# Designing a minibinder for a DUF2378 family protein

The target is a DUF2378 family protein from Myxococcota, or possibly one domain of it.

Target sequence: MSVDLERARSLAAEVVGDRPTVGYDALTRTRAYLEQLPGGLEGFPKCQAKAVIHRHVQGSSKVAIEGLPPDIQRYLDTPSKDTWIPQAHSLALILALIEGQGLGAGSEAEDLWIRRAARALFASPMHAMLMRAVSPRLMVKGANLRWSAFFRGSTLHSEVRSDEAEVLLEAPVGLYDRNMAEVFTSVLRGAVAFADSQDEPMSVELVGVAPGRALYYCSW

Starting binder: MLKFQFKKYGFTDEESEKIFQAAIKQSGSTATSRSGLSREKRREIAARLFYMSKEELEALLAQAEA

Computed backbone of the complex, before any changes:
């Protein structure tokens, strides 16, 4: 188990170090997120995210990111031993990596890339048992439990019915902007697709964004 | 929908169902339950209720109980 985690971390570092670079100045969505963040990168002290999240996303990246604020750039330059980092740090890193792929905001290519990156995280030895579910419905039903394994200080509620579900993300105001809520649509799509190897179809759409809240609608 | 949001506002499960039924009527649908609505309509109603303030939801509930 620990050998597999160290191997994944080592591979991610090697891949990033040999890749073409994309500078922070070119990452307009990431800059906008950071500029609107209430209280800056340290404005959400009760909100935490597992550090492994950005490491897995980094491992899927075809580019290296440079020029980020030093407080978060260091996470990409050197593997950290921290298990939990500020969620605002994690979200900024994830957005930078996604935007850095150059696939176009909201495009199908970006959606597929995010889903693939999320799958890599969910399939890792540490998380595969947690993310195991016999159907997408059961994955969504257990959403809050699974969310709490990756994030602290924010919550993901679900209401599941026979052929639909509503999923509500609650977080402190400003931690998720509309662009981040859109990114999470693709993360949810990746999670429900991971739940069932038979690929039972499930539609996931972002249907509302308000301060501190985002609503997703799922149907199958 | 928004069971947790409505509970946070202090609505009971019964009140929340009344709110949803009133939203169905406001949508112009003749359906009497969620199963009688298309998925698109259910999504549309969920989005509308999501954006309503507590005060707007209270007004909708009052309308449903009149």
């Amino acid at each position: 188990m620990s050998v597999d985690l160290e191997r994944a971390r080592s591979l991610a570092a090697e891949v990033v170090g040999d890749r073409p670079t994309v500078g922070y100045d070119a990452l307009t969505r990431t800059r906008a997120y950071l500029e609107q963040l209430p209280g800056g990168l340290e404005g959400f002290p009760k909100c935490q995210a597992k550090a492994v999240i950005h490491r897995h996303v980094q491992g899927s990246s075809k580019v290296a990111i440079e020029g980020l604020p030093p407080d978060i750039q260091r996470y990409l330059d050197t593997p950290s031993k921290d298990t939990w980092i500020p969620q605002a740090h994690s979200l900024a890193l994830i957005l930078a990596l996604i935007e850095g792929q150059g696939l176009g905001a909201g495009s199908e290519a970006e959606d597929l890339w995010i889903r693939r990156a999320a799958r890599a995280l969910f399939a890792s030895p540490m998380h595969a048992m947690l993310m195991r579910a016999v159907s997408p419905r059961l994955m969504v039903k257990g959403a809050n439990l699974r969310w709490s394994a990756f994030f602290r200080g924010s919550t993901l509620h679900s209401e599941v019915r026979s052929d639909e579900a509503e999923v509500l993300l609650e977080a402190p105001v400003g931690l998720y902007d509309r662009n981040m809520a859109e990114v999470f649509t693709s993360v949810l799509r990746g999670a429900v697709a991971f739940a069932d190897s038979q690929d039972e179809p499930m539609s996931v759409e972002l249907v509302g964004v308000a301060p501190g809240r985002a609503l997703y609608y799922c149907s199958w | 929908m928004l069971k947790f949001q409505f509970k946070k506002y202090g609505f009971t499960d019964e009140e929340s169902e009344k709110i949803f039924q009133a939203a169905i009527k406001q949508s112009g649908s003749t359906a009497t339950s969620r199963s009688g609505l298309s998925r698109e309509k259910r999504r549309e109603i969920a989005a509308r209720l999501f954006y309503m303030s507590k005060e707007e939801l209270e007004a909708l509930l009052a309308q449903a109980e009149a």

All structures and binding effects here are computed, not measured.

## Trial 1

Problem: The starting binder is the first template, meaning the best design so far. What does F50W, in its third helix, do?

Solution: It is predicted to impair binding. F50 lies against the target's L168 and the stretch from G208 to L215. Tryptophan gains a hydrogen bond to V209's backbone but loses one to R213's, along with the L168 and A214 contacts. The larger ring probably fits less well.

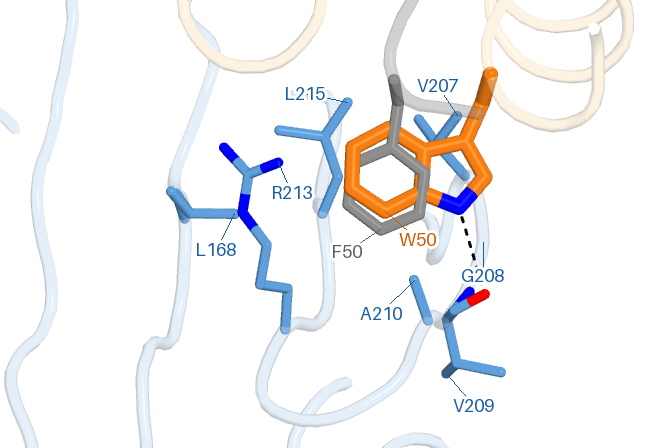
F50W near target L168, V209 and R213, with the old side chain gray, the new one orange and target residues blue. In every panel, a dashed line is a polar contact in that particular model; a bond that most other predictions lack is treated as absent in the text.

## Trial 2

Problem: How does flexible methionine fare at the same position, in F50M?

Solution: Binding is predicted to be greatly impaired, and no reliable complex emerges. Methionine is hydrophobic but lacks a flat ring, which this patch may need.

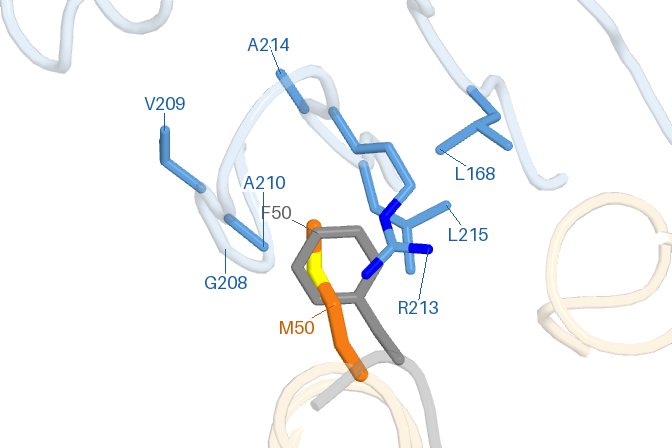
F50M beside target L168, V209 and L215.

## Trial 3

Problem: What follows from F4N/R39S, in helices 1 and 3?

Solution: Predicted binding is essentially unchanged, so the template stays. N4 hydrogen-bonds to the target's H157, where F4 packed. S39 gives up arginine's hydrogen bond to the target's W220 backbone and only grazes Y217 and S219. Either these changes matter little or they offset each other.

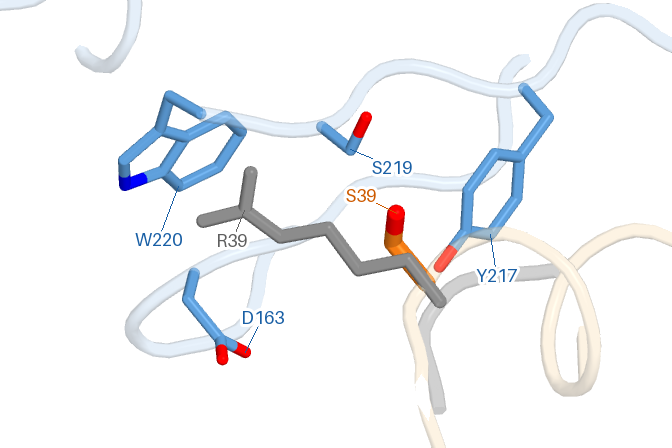
R39S near target Y217, S219 and W220.

## Trial 4

Problem: What happens when F50A trims the helix 3 ring to a methyl group?

Solution: The mutation is predicted to impair binding severely, leaving the binder's placement uncertain. Alanine presumably cannot cover the surface between the target's L168, V209 and L215.

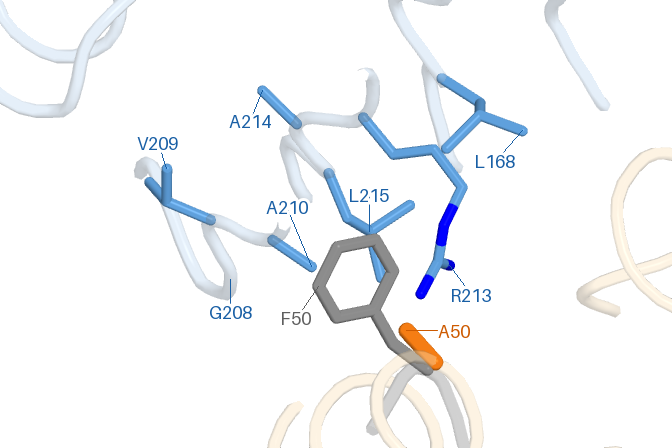
F50A laid onto the template's pose, by target L168, V209 and L215.

## Trial 5

Problem: One helical turn earlier, what does A46L do?

Solution: It is predicted to improve binding and joins the template. Alanine scarcely reached the target's E166 and L215, whereas leucine rests against E166 and Y217. Filling this space seems to outweigh binder F50's loss of its A214 contact and R213 backbone hydrogen bond.

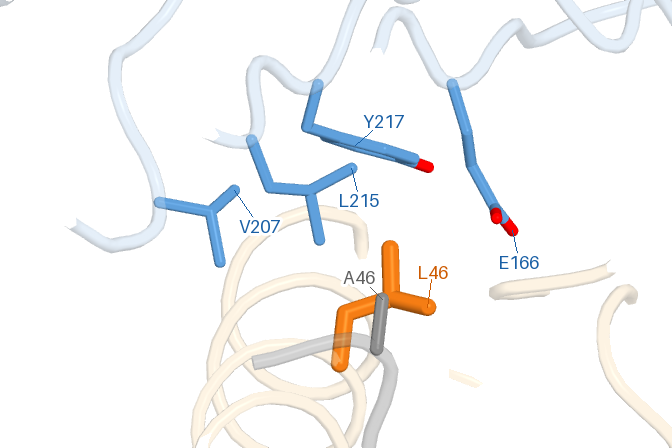
A46L among target E166, L215 and Y217.

## Trial 6

Problem: How does R34Y, in a binder loop, compare with the updated template?

Solution: Binding is predicted to improve, and Y34 is carried forward. R34 formed a salt bridge with the target's E164 but sat near the equally positive R161. Neutral tyrosine hydrogen-bonds to both and packs against E164, probably relieving the repulsion.

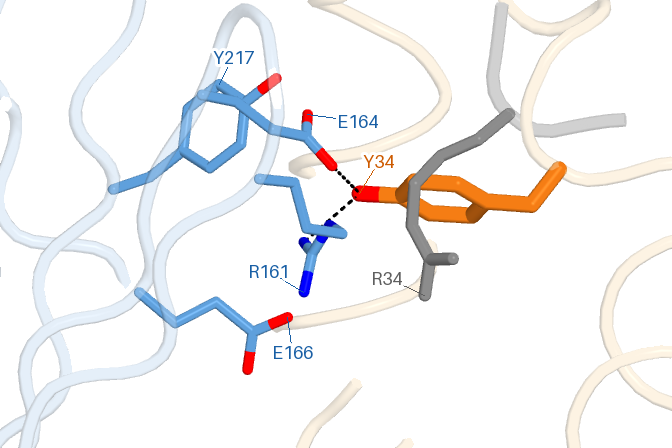
R34Y beside target R161 and E164.

## Trial 7

Problem: What is the effect of Y51N in helix 3?

Solution: It is predicted to impair binding sharply, and no dependable pose is found. Y51 lay against the target's G208 and V209, hydrogen-bonding to R178 and the V209 backbone. Asparagine may be too small and polar for this spot.

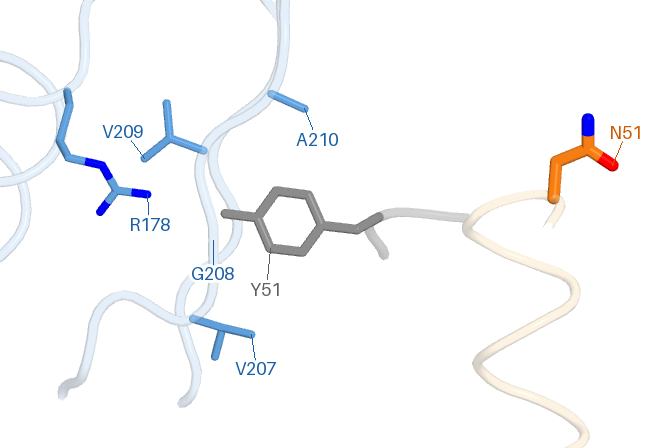
Y51N laid onto the template's pose, near target R178, G208 and V209.

## Trial 8

Problem: What does Y34W/Y51L do, altering the loop and helix 3 together?

Solution: The pair is predicted to improve binding, and both mutations enter the template. W34 keeps the hydrogen bond and packing with the target's E164 but drops the bond to R161. L51 loses tyrosine's hydrogen bonds and only brushes the target's V209 and A210. Meanwhile, binder R42, A47 and F50 gain packing on target Y217, V207 and L168, respectively. Helix 3 may sit better, though neither mutation can be credited alone.

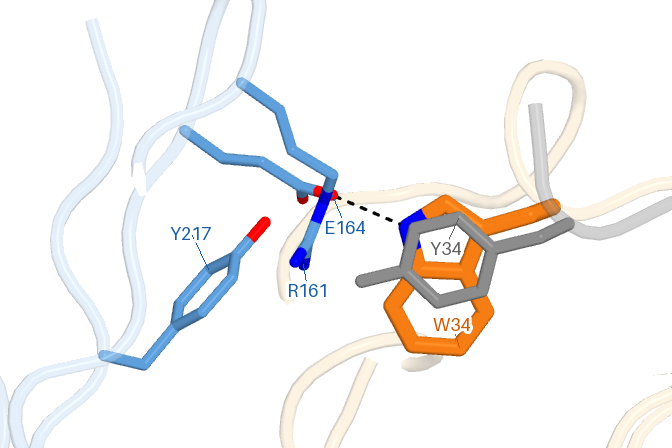
Y34W by target R161, E164 and Y217.

## Trial 9

Problem: How does K3H, in helix 1, fare?

Solution: It is predicted to leave binding about the same, and K3 stays. Histidine loses lysine's packing against the target's E159 but preserves the backbone hydrogen bond, suggesting that the main chain matters more here.

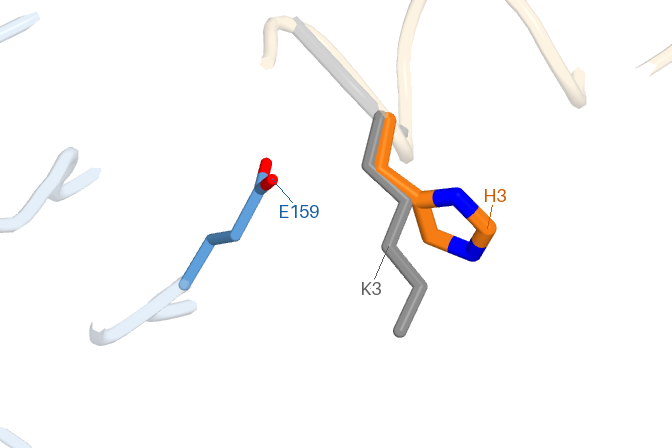
K3H next to target E159.

## Trial 10

Problem: What comes of L2I, an isomer swap in the N-terminal loop?

Solution: Binding is predicted to be strongly impaired. I2 retains the backbone hydrogen bond to the target's E166 and adds contact with L215. However, binder K3 loses its backbone bond to target E159, and F4 leaves target H157. Branching nearer the backbone may shift this segment, although the contacts do not fully explain so large an effect.

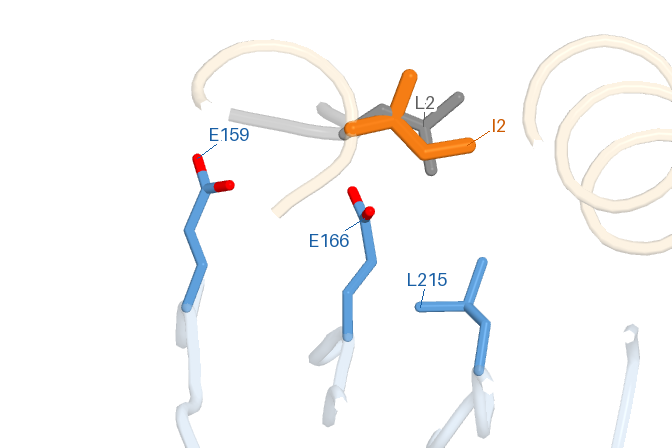
L2I near target E159, E166 and L215.

## Trial 11

Problem: What does R39H do in helix 3?

Solution: Predicted binding hardly changes, and the template stands. R39 makes a salt bridge with the target's D163 and hydrogen bonds to the D163 and W220 backbones. Histidine loses these but still packs against D163 and S219 and hydrogen-bonds to Y217, apparently an even exchange.

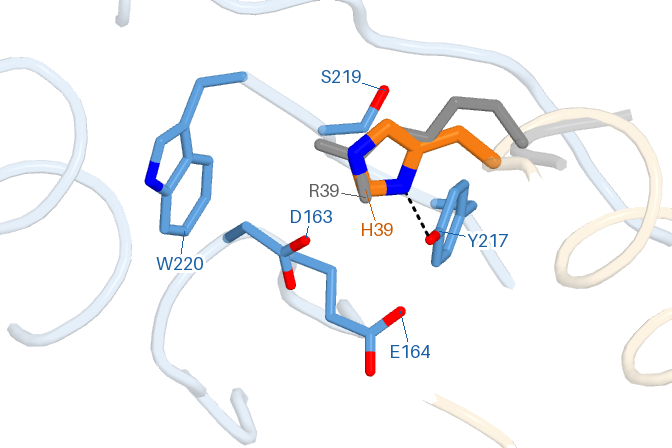
R39H among target D163, Y217, S219 and W220.

## Trial 12

Problem: How does F4Q/R39Y, in helices 1 and 3, compare?

Solution: The pair is predicted to be roughly neutral for binding and is not kept. Q4 touches the target's L168 instead of H157. Y39 preserves arginine's hydrogen bonds to the target backbone, replaces the D163 salt bridge with a hydrogen bond and adds packing on W220. Both positions appear tolerant.

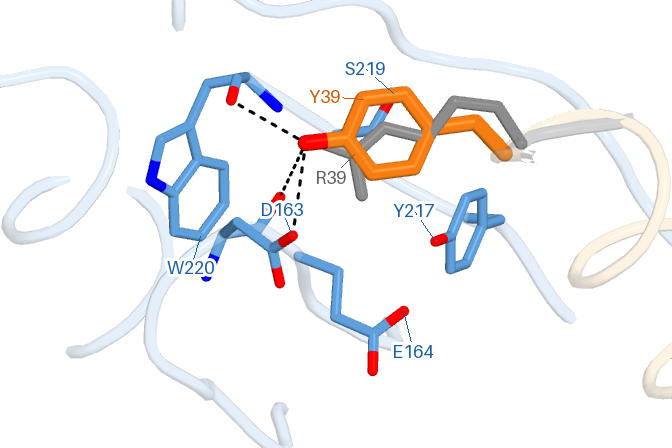
R39Y beside target D163, Y217, S219 and W220.

## Trial 13

Problem: What follows from L2H/K8M, in the N-terminal loop and helix 1?

Solution: Together they are predicted to impair binding greatly. H2 keeps its backbone bond to the target's E166 and adds a further hydrogen bond and packing there. M8 loses lysine's salt bridge with target E170 and only skims R213. The lost charge pair, the loss of leucine, or both could be responsible.

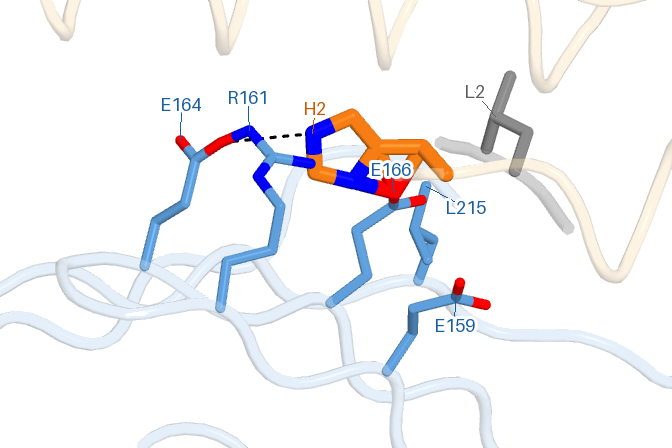
L2H near target E159, E166 and L215.

## Trial 14

Problem: What is the effect of R43V in helix 3?

Solution: Binding is predicted to be severely impaired, with no trustworthy complex. R43 stretches along the target's E205 and Y217. Valine probably cannot reach as far, lacks the positive charge and is less suited to a helix.

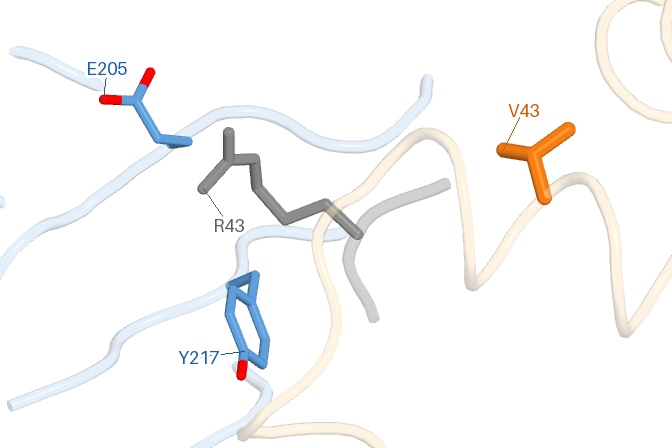
R43V laid onto the template's pose, by target E205 and Y217.

## Trial 15

Problem: What does M1D do at the binder's N-terminus?

Solution: It is predicted to impair binding by a wide margin. M1 packed against the target's R161. Aspartate forms a salt bridge with that arginine and keeps the backbone bond to E159, but brings negative charge close to E164 and E166. Repulsion likely outweighs the new pairing.

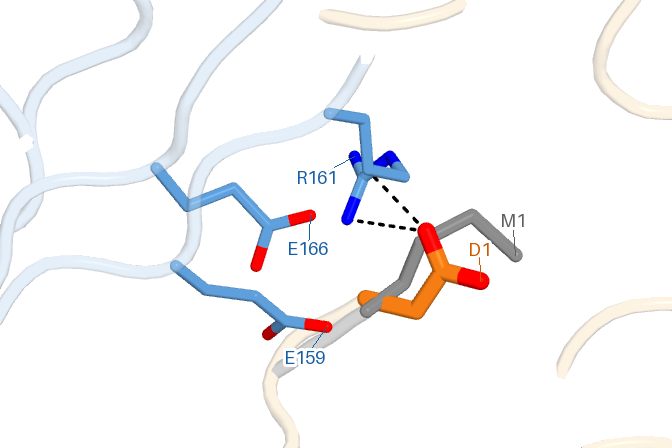
M1D among target E159, R161 and E166.

## Trial 16

Problem: How does A22G/L46A, in helices 2 and 3, fare?

Solution: Binding is predicted to be heavily impaired. Position 22 has no lasting target contact with either residue, though glycine could loosen its helix. A46 surrenders leucine's packing on the target's E166 and Y217 and just grazes L215. This agrees with trial 5, but the mutations' shares cannot be separated.

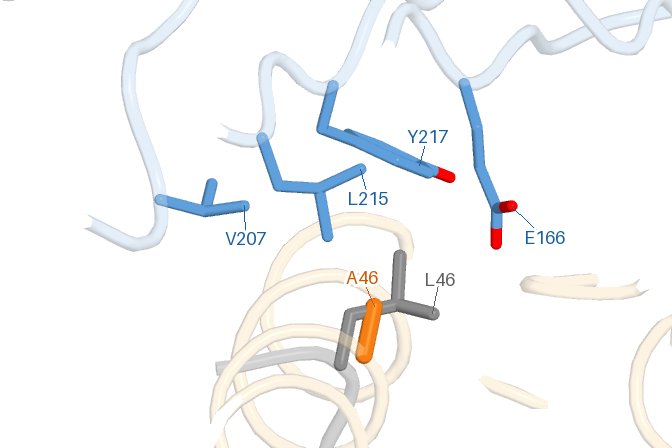
L46A near target E166, L215 and Y217.

## Trial 17

Problem: What happens with R39L in helix 3?

Solution: Binding is predicted to stay much the same, so R39 remains. Leucine still packs against the target's Y217 and S219 but makes none of arginine's polar contacts, suggesting that those add little overall.

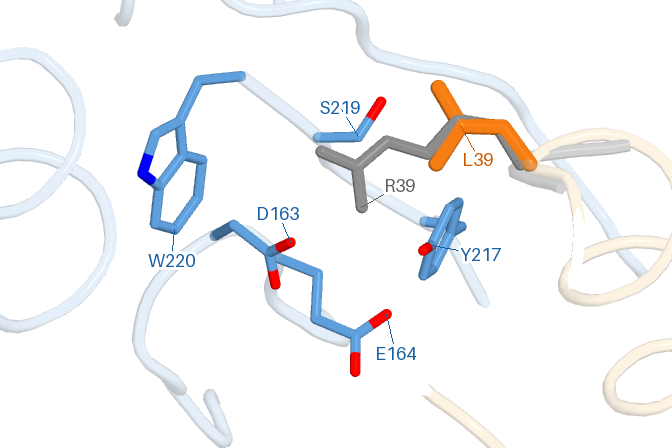
R39L beside target D163, Y217 and S219.

## The best design and what the target wants

The best design is the template from trial 8. It carries R34W/A46L/Y51L and is predicted to bind far better than the starting binder, with a confidently modelled interface.

Final binder: MLKFQFKKYGFTDEESEKIFQAAIKQSGSTATSWSGLSREKRREILARLFLMSKEELEALLAQAEA

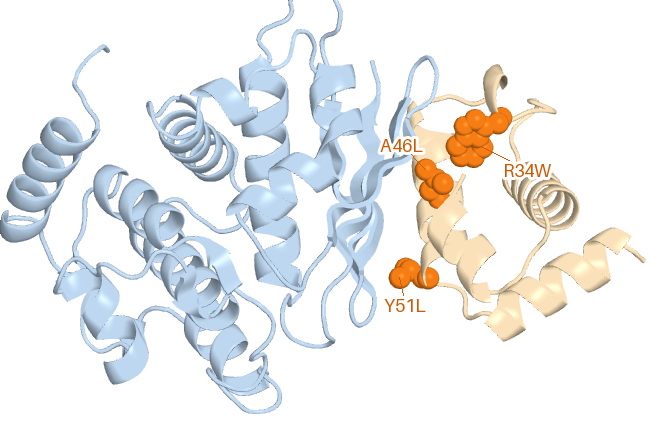
The final complex, with the target pale blue, the binder pale orange and side chains that differ from the start as orange spheres.

The predictions favor a binder that lays helix 3 across the target's strands. Phenylalanine at position 50 covers the target's L168, V209 and L215 and outperforms tryptophan, methionine and alanine. Leucine at 46 fills the space by target E166 and Y217, and long R43 reaches target E205 and Y217. Position 51 accommodates tyrosine or, alongside W34, leucine, but asparagine is disfavored. At 34, the predictions prefer a neutral aromatic that can hydrogen-bond to target E164 without repelling R161.

At the N-terminus, they favor keeping M1, L2 and the backbone hydrogen bonds to target E159 and E166. Aspartate at 1 and isoleucine at 2 are best avoided. Keeping K8 opposite target E170 is prudent, although it was never mutated alone. Positions 3, 39 and probably 4 offer more freedom. Throughout, an added hydrogen bond or salt bridge is not enough by itself: predicted binding appears to depend more on side chains that fit their space and avoid nearby like charges.